Mutating a nanobody against an Eikenella barstar domain protein

The target is a barstar (barnase inhibitor) domain-containing protein from Eikenella.

Target sequence: MSRFIRQTLIRPDTLAISVDLSRIKTPHSLMQRMQEAFELPAYFSGGLDSLNDCMRDLGWLPQREIHIAFCGLADLKQRRPKLFADIADCLELYRNYWHGNPQEHKIVRISIAD

Starting nanobody, numbered sequentially along the chain: EVQLVESGGGVVQPGGSLRLSCAASGFTFSDYIMHWVRQAPGKGPEWVSSIARTTDNTLYADSVKGRFTISRDNSKNTLYLQMNSLRPEDTALYYCARTKVRLIPIDLGTEYFDYSSQGTLVTVSS

In silico complex, binder last:
């Protein structure tokens, strides 16, 4: 697990995932960090559509409750403003999805720090 | 001053198509992620689709994926939903909503949508 990623069981049924998006220089590196952070499954292609499918699923993570925190966005905004805008939209879309689509078997909370 | 006004609802037969529009005013439309939500008679709200600020980056509920297409035209401040292969279970009041990308720490009570329209009725029946 990269130093930019931390996974912690805070309860038996609750996983906390912290993802630091600093020092990302390319879209490929961004996708690799996302793949590592969420243990994205074999159907993840490395593309945006595939990331969206994975992030609205998360079913391979066995915990019922997943708390996700993204940070390092200020660094990304400064270095790669276009890439920053794209990922910021993605993260907000995922936050809205999980908030607006409650699942009986999975609760996902996403925080976005700057 | 913020307004979202829908149009394009109506009655269609199963297998038919409709295109919904949502005209926005009173805010900078291109700064917002946009959503379609529907509410069937006697049921709670159901999210249908979302679209990012400036791209074809879109999400769909499983129940509509492959049949519905969300799009936006930022030059016309208008959100669209193209609905194809309509089924009786698509019958609902459809409304649009917005979310600003905030990039702030999550707070208890953070709202899902910060503004929603009144809705346009879609009835699919033979």
């Amino acid at each position: 697990m990269s130093r930019f990623i931390r996974q912690t069981l805070i309860r038996p049924d609750t996983l906390a995932i912290s993802v630091d998006l600093s020092r990302i220089k390319t879209p490929h590196s961004l996708m690799q960090r996302m793949q590592e952070a969420f243990e994205l499954p074999a159907y993840f292609s490395g593309g945006l559509d595939s990331l969206n499918d994975c992030m609205r699923d998360l079913g391979w993570l066995p915990q019922r409750e997943i708390h996700i925190a993204f940070c390092g966005l200020a660094d990304l905004k400064q270095r790669r403003p276009k890439l920053f805008a794209d990922i910021a939209d993605c993260l907000e879309l995922y936050r809205n999805y999980w908030h607006g689509n409650p699942q009986e078997h999975k609760i996902v909370r996403i925080s976005i720090a700057d | 001053e913020v307004q979202l006004v829908e149009s394009g609802g109506g009655v269609v037969q199963p297998g038919g198509s409709l295109r919904l529009s949502c005209a926005a005013s009173g805010f900078t439309f291109s700064d917002y992620i946009m959503h379609w939500v529907r509410q069937a008679p006697g049921k709670g709200p159901e999210w249908v689709s979302s679209i990012a600020r400036t791209t074809d980056n879109t999400l769909y509920a499983d129940s509509v994926k492959g049949r519905f297409t969300i799009s936006r035209d930022n030059s016309k401040n208008t959100l669209y939903l193209q609905m194809n292969s309509l089924r009786p279970e698509d019958t609902a009041l459809y409304y649009c909503a917005r979310t600003k990308v905030r990039l702030i720490p999550i707070d208890l009570g953070t709202e899902y949508f910060d503004y929603s329209s009144q809705g346009t009725l879609v009835t699919v029946s033979s």

Every structure and outcome here reflects a computed view of the interface, not a laboratory measurement.

Design 1. The starting binder is our first template, the design to mutate and compare against. In D56R/R102G/L108P, binder D56 and L108 have no lasting target contact, while R102 grazes target E92. Against the template, predicted binding is far weaker. The model cannot place the binder reliably, and the mutations' effects cannot be separated here.

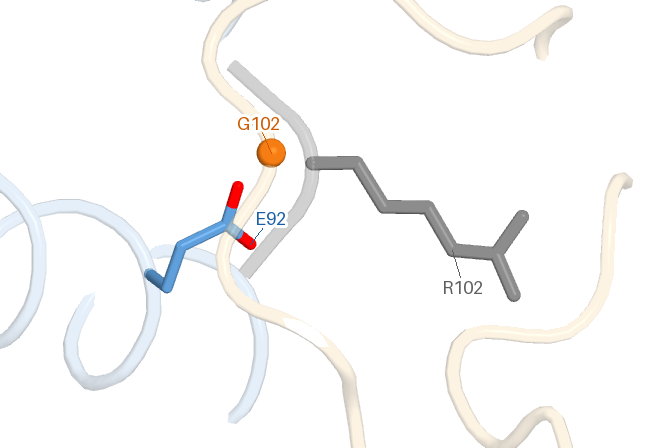
R102G near target E92, with the old side chain gray, the new one orange and the target blue. Throughout, dashed lines are the polar contacts of just the one model drawn; only those that persist from model to model count as bonds in the text.

Design 2. V101G removes a side chain that rests against target A88 and E92. This mutation is predicted to strongly disfavor binding. No dependable complex emerges, perhaps because glycine both gives up packing and loosens the binder's long third loop.

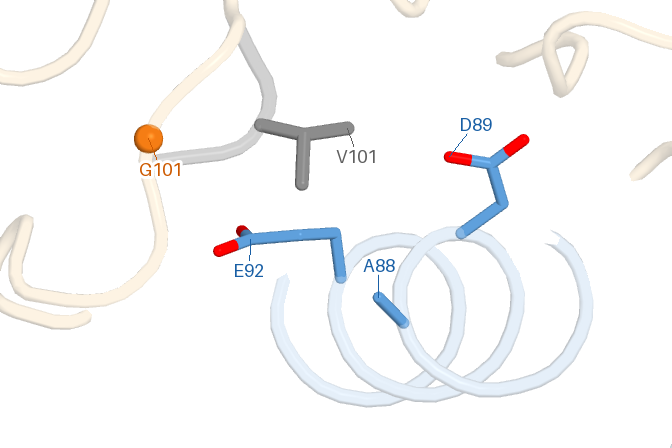
V101G beside target A88, D89 and E92.

Design 3. R102G alone removes the arginine that brushes target E92. Afterward, the binder is expected to hold on far more loosely than the template does. Its placement is uncertain, and this mutation could account for design 1. So faint a contact explains little; glycine may unsettle the loop in this template.

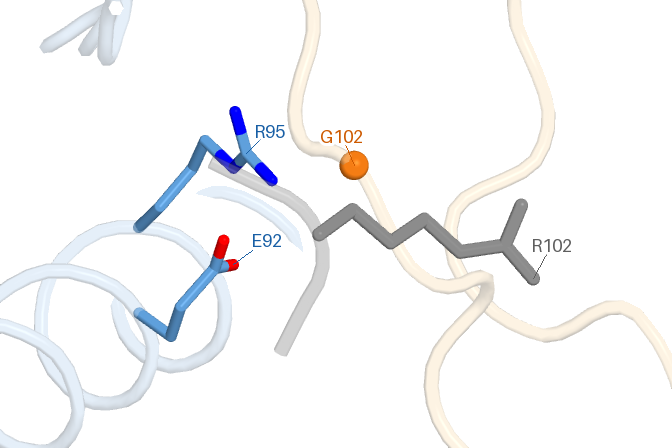
R102G near target E92 and R95.

Design 4. V101A shortens the valine lying against target A88 and E92. The model expects binding to fall sharply. It finds no convincing arrangement. Alanine lacks glycine's flexibility, so designs 2 and 4 together suggest that valine's branched bulk matters.

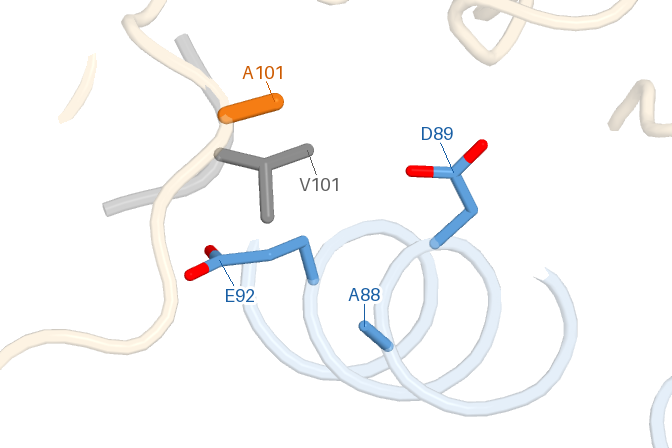
V101A beside target A88, D89 and E92.

Design 5. In T55G/N57S/K100T/V101G, binder T55 has no stable partner, while N57 touches target L48 and hydrogen-bonds to target N52. Binder K100 grazes target E92, and V101 rests on target A88 and E92. The set yields a much looser predicted binder. No clear binding mode remains, which V101G alone could explain.

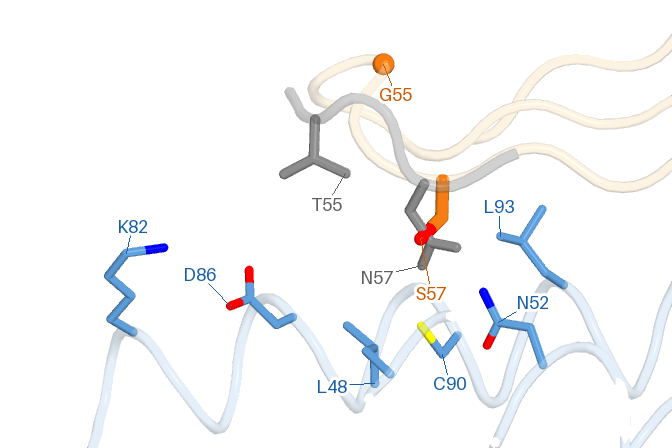
N57S and T55G with target L48, N52, D86 and L93.

Design 6. T54S/V101G/I104F again removes the valine on target A88 and E92. Binder T54 has no regular contact, and I104 pairs its backbone with that of target I112, in a strand. In the model, the combination seems highly unfavorable to binding. The complex is unresolved, and with V101G present we learn little about the other mutations.

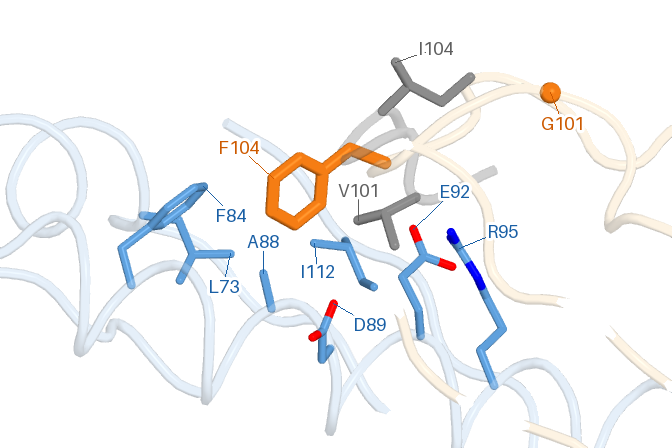
I104F and V101G with target A88, E92, R95 and I112.

Design 7. N57F/T58I/T99K replaces the asparagine on target L48 and N52, a threonine skimming target N52, and another against target E92 and N96. Predicted binding is far weaker than the template's. The model offers no trustworthy geometry. Phenylalanine cannot make asparagine's hydrogen bond and lysine may crowd its neighbors, but neither cause is isolated.

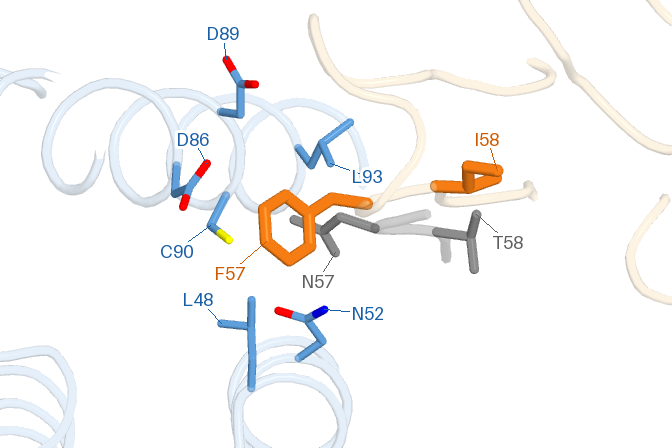
N57F and T58I with target L48, N52 and L93.

Design 8. T99H changes only the threonine lying against target E92 and N96. It is predicted to disfavor binding heavily. The binder finds no settled position. Those target residues lie a helical turn apart, and the space beside them probably suits threonine better than a bulky ring or the lysine of design 7.

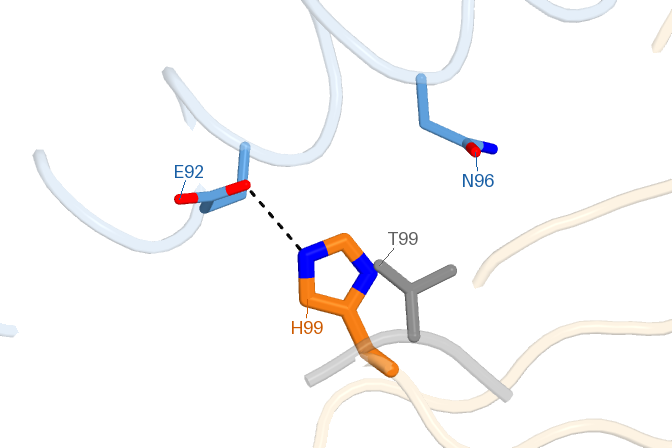
T99H beside target E92 and N96.

Design 9. V101A/I104F/I106P alters loop residues that meet target A88 and E92, the target I112 backbone, and target R95, respectively. The modelled binder then grips far more loosely than the template. No reliable interface forms. V101A is enough to explain this, so proline's effect remains unknown.

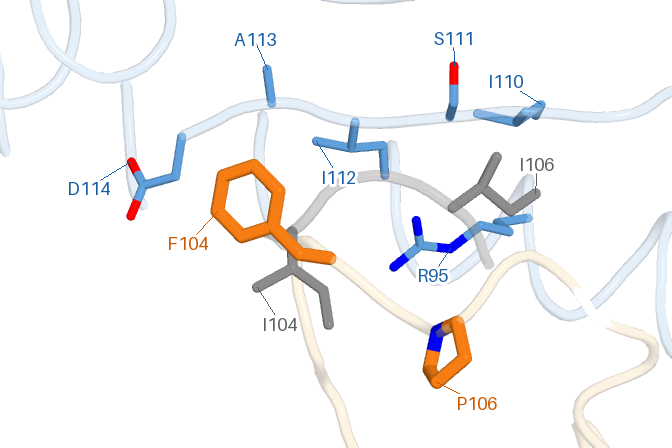
I104F and I106P with target R95 and I112.

Design 10. N57S alone shortens the residue that touches target L48 and hydrogen-bonds to target N52. The model expects binding to drop steeply. It cannot settle on a complex. Serine is polar too, so the likely requirement is the reach and geometry of asparagine's amide.

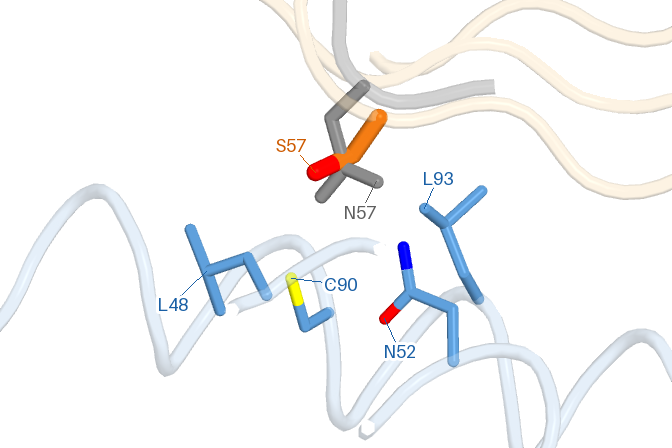
N57S beside target L48 and N52.

Design 11. I33A/N57L/V101D/I104T trims binder I33, which lies against target D89, E92 and L93. The other positions meet target L48 and N52, A88 and E92, and the I112 backbone. The result is a far looser predicted binder. Its placement is unclear. Lost packing, a missing amide and an aspartate near acidic target E92 are all plausible causes.

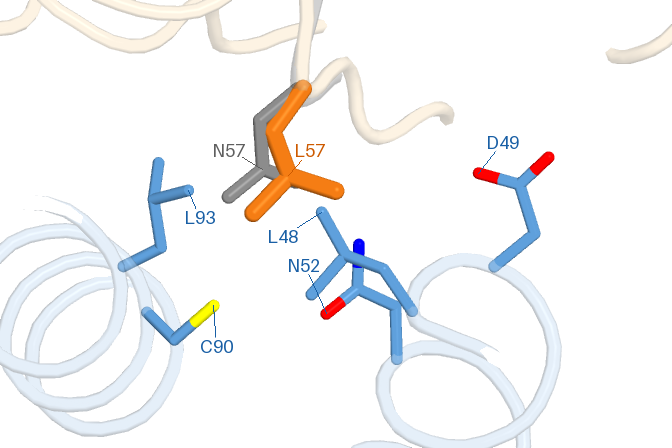
N57L, overlaid on the template's pose, near target L48 and N52.

Design 12. In T58A/L108P/Y112L, binder T58 skims target N52, L108 has no lasting contact, and Y112 rests on target N96 and H99. The combination appears favorable to predicted binding and becomes the template. The new residues keep the same contacts, while binder T99 gains a hydrogen bond to target N96. The benefit may come indirectly through loop shape, and no single mutation can take the credit.

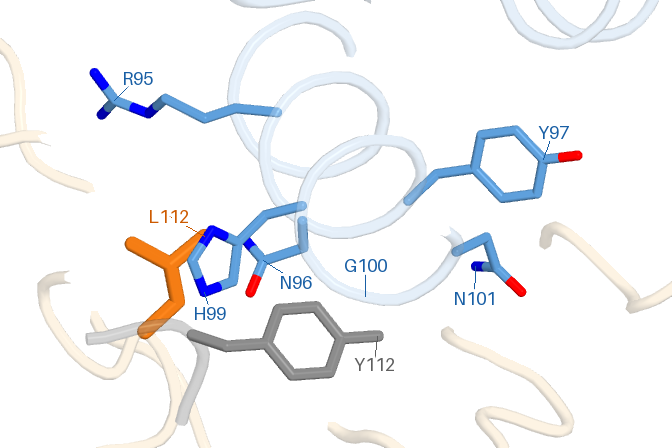
Y112L beside target N96 and H99.

Design 13. In I33Y/T110Y/L112H, binder I33 lies against target E92 and L93, T110 brushes target H99, and L112 meets target N96 and H99. Against the new template, computed binding is far weaker. No credible complex appears. The added rings may overcrowd the face of the target helix.

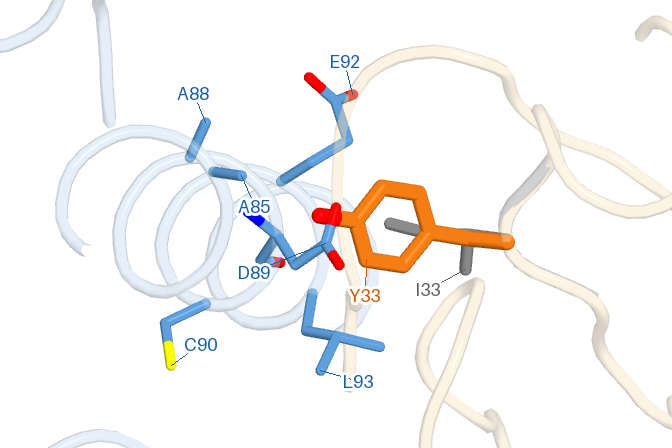
I33Y, overlaid on the template's pose, near target D89, E92 and L93.

Design 14. A52R replaces a small side chain touching target D89. The mutation is predicted to strongly disfavor binding. The binder has no well-defined position afterward. Although arginine complements aspartate in charge, there is probably too little room for it here.

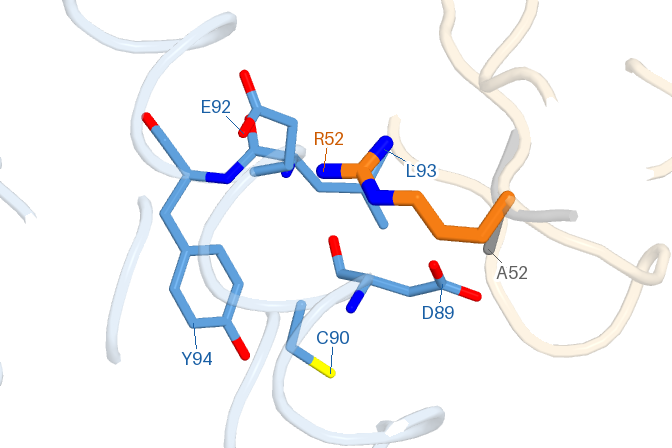
A52R, overlaid on the template's pose, near target D89 and L93.

Design 15. D56R reverses the charge of a binder residue with no persistent target contact. The binder is then predicted to hold on more tightly than the template, and the mutation is carried forward. Binder R56 also lacks a steady partner. Elsewhere, binder T54 gains a backbone hydrogen bond to target D89, and binder N57 and L59 reach target L93 and Y94, respectively. Binder V101 leaves target A88, and binder L103 leaves target F84 and I112. A likely reason for the gain is better charge matching with this acidic target surface.

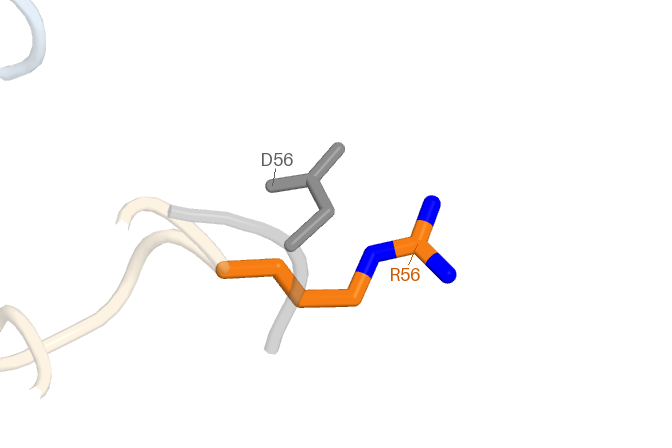
D56R, with no target residue close enough to draw.

Design 16. In S50V/R53K/L103W/P108L, binder S50 grazes target L93 and R53 forms a salt bridge with target D89. Binder L103 rests on target H99, which binder P108 only brushes. The model expects binding to fall greatly. Binder V50 now meets target L93, K53 pairs with target E92, W103 lies on target R95 and I112, and L108 has no stable partner. Binder I33, T54 and N57 lose contact with target L93, D89 and L48, respectively, and binder K65 approaches the like-charged target R56. These disruptions probably outweigh the new packing.

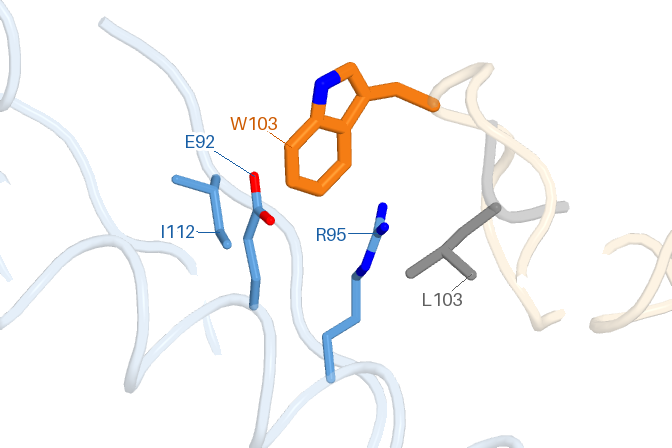
L103W near target E92, R95 and I112, with the old binder overlaid on the new pose.

Design 17. In R102G/I104F/P105G, binder R102 has no regular contact, I104 skims target H99, and P105 makes a backbone hydrogen bond to target R109. The set seems unfavorable to modelled binding. Binder G102 gains a backbone hydrogen bond to target E92, F104 meets target I112, and L103 settles on target A88, L91 and E92, but G105 loses its hold. Trading rigid proline for glycine may cost more than the new contacts return.

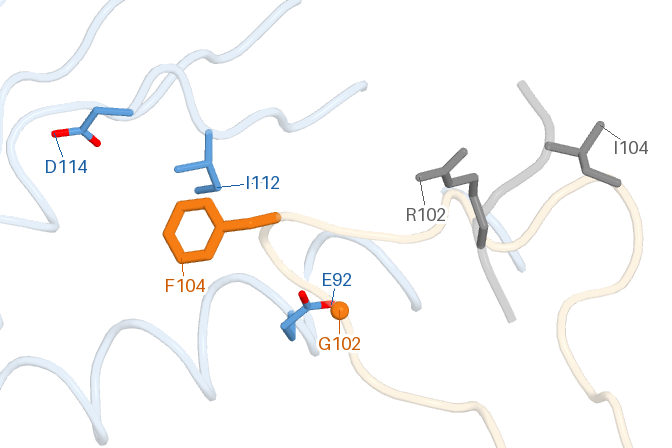
I104F and R102G near target E92 and I112, with the old binder overlaid on the new pose.

Design 18. In T55G/L59I/R102G/I104F, binder T55 touches target D86, and L59 lies among target N52, R56, L93, Y94 and Y97. Binder R102 has no steady partner, and I104 skims target H99. Predicted binding is stronger than the template's, so this design replaces it. Binder I59 keeps leucine's partners except target Y94, G102 grazes target E92 and R95, and F104 rests on target R95. Binder G55 releases target D86, which forms a salt bridge with binder R56, while binder V101 gains packing on target E92. Glycine at 55 may let that bridge form, though this is not isolated. Compare design 3: the cost of R102G apparently depends on the surrounding sequence.

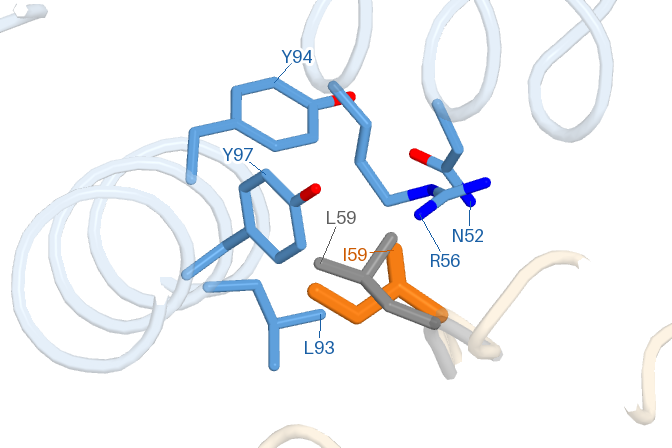
L59I among target N52, R56, L93, Y94 and Y97.

Design 19. In A52S/A58T/I106L, binder A52 touches target D89 and L93, A58 makes a backbone hydrogen bond to target N52, and I106 meets target R95 and H99. These mutations are predicted to disfavor binding strongly. Binder S52 and T58 keep those contacts, but L106 loses target H99 and V101 loses target E92. Such modest changes do not fully explain so large a drop.

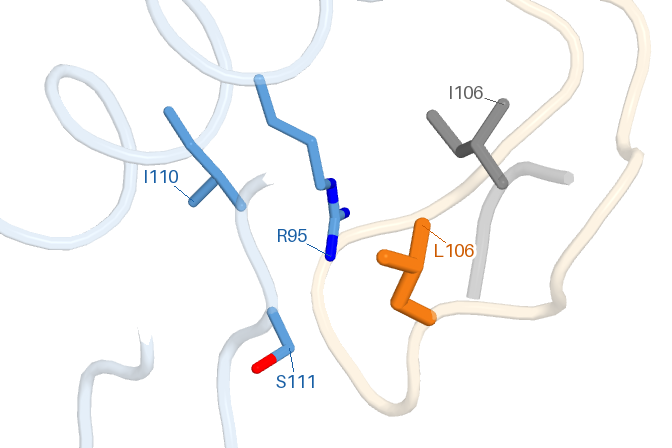
I106L near target R95, with the old binder overlaid on the new pose.

The best overall is design 18, which carries T55G/D56R/T58A/L59I/R102G/I104F/L108P/Y112L. Its interface is confidently modelled, and its predicted binding is far better than the starting nanobody's.

Final sequence: EVQLVESGGGVVQPGGSLRLSCAASGFTFSDYIMHWVRQAPGKGPEWVSSIARTGRNAIYADSVKGRFTISRDNSKNTLYLQMNSLRPEDTALYYCARTKVGLFPIDPGTELFDYSSQGTLVTVSS

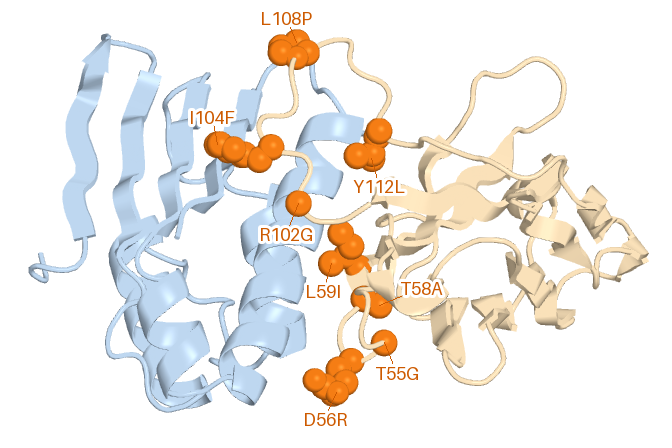
The final complex, with the target pale blue, the binder pale orange and side chains that differ from the start as orange spheres.

The predictions favor a binder that complements the charges on the target's helices. Binder R53 and R56 pair with target D89 and D86, binder K65 with target D49 and D53, and binder D62 with target R56. Of the retained mutations, only D56R shows a predicted benefit on its own.

They also favor closely fitted side chains: an amide at binder 57 for target N52, threonine at 99 for target N96, branched valine at 101 for target E92, and small alanine at 52 against target D89 and L93. Aliphatic binder residues I33, I59, I106 and L112, with the rings of H35 and W47, cover the target from E92 to N101.

The changes to avoid, by these predictions, are shrinking binder N57 or V101 and putting bulky residues at binder 52 or 99, even when the charge looks attractive. Glycine in the long loop calls for caution: it fares poorly at 101, and at 102 it succeeds only alongside other mutations.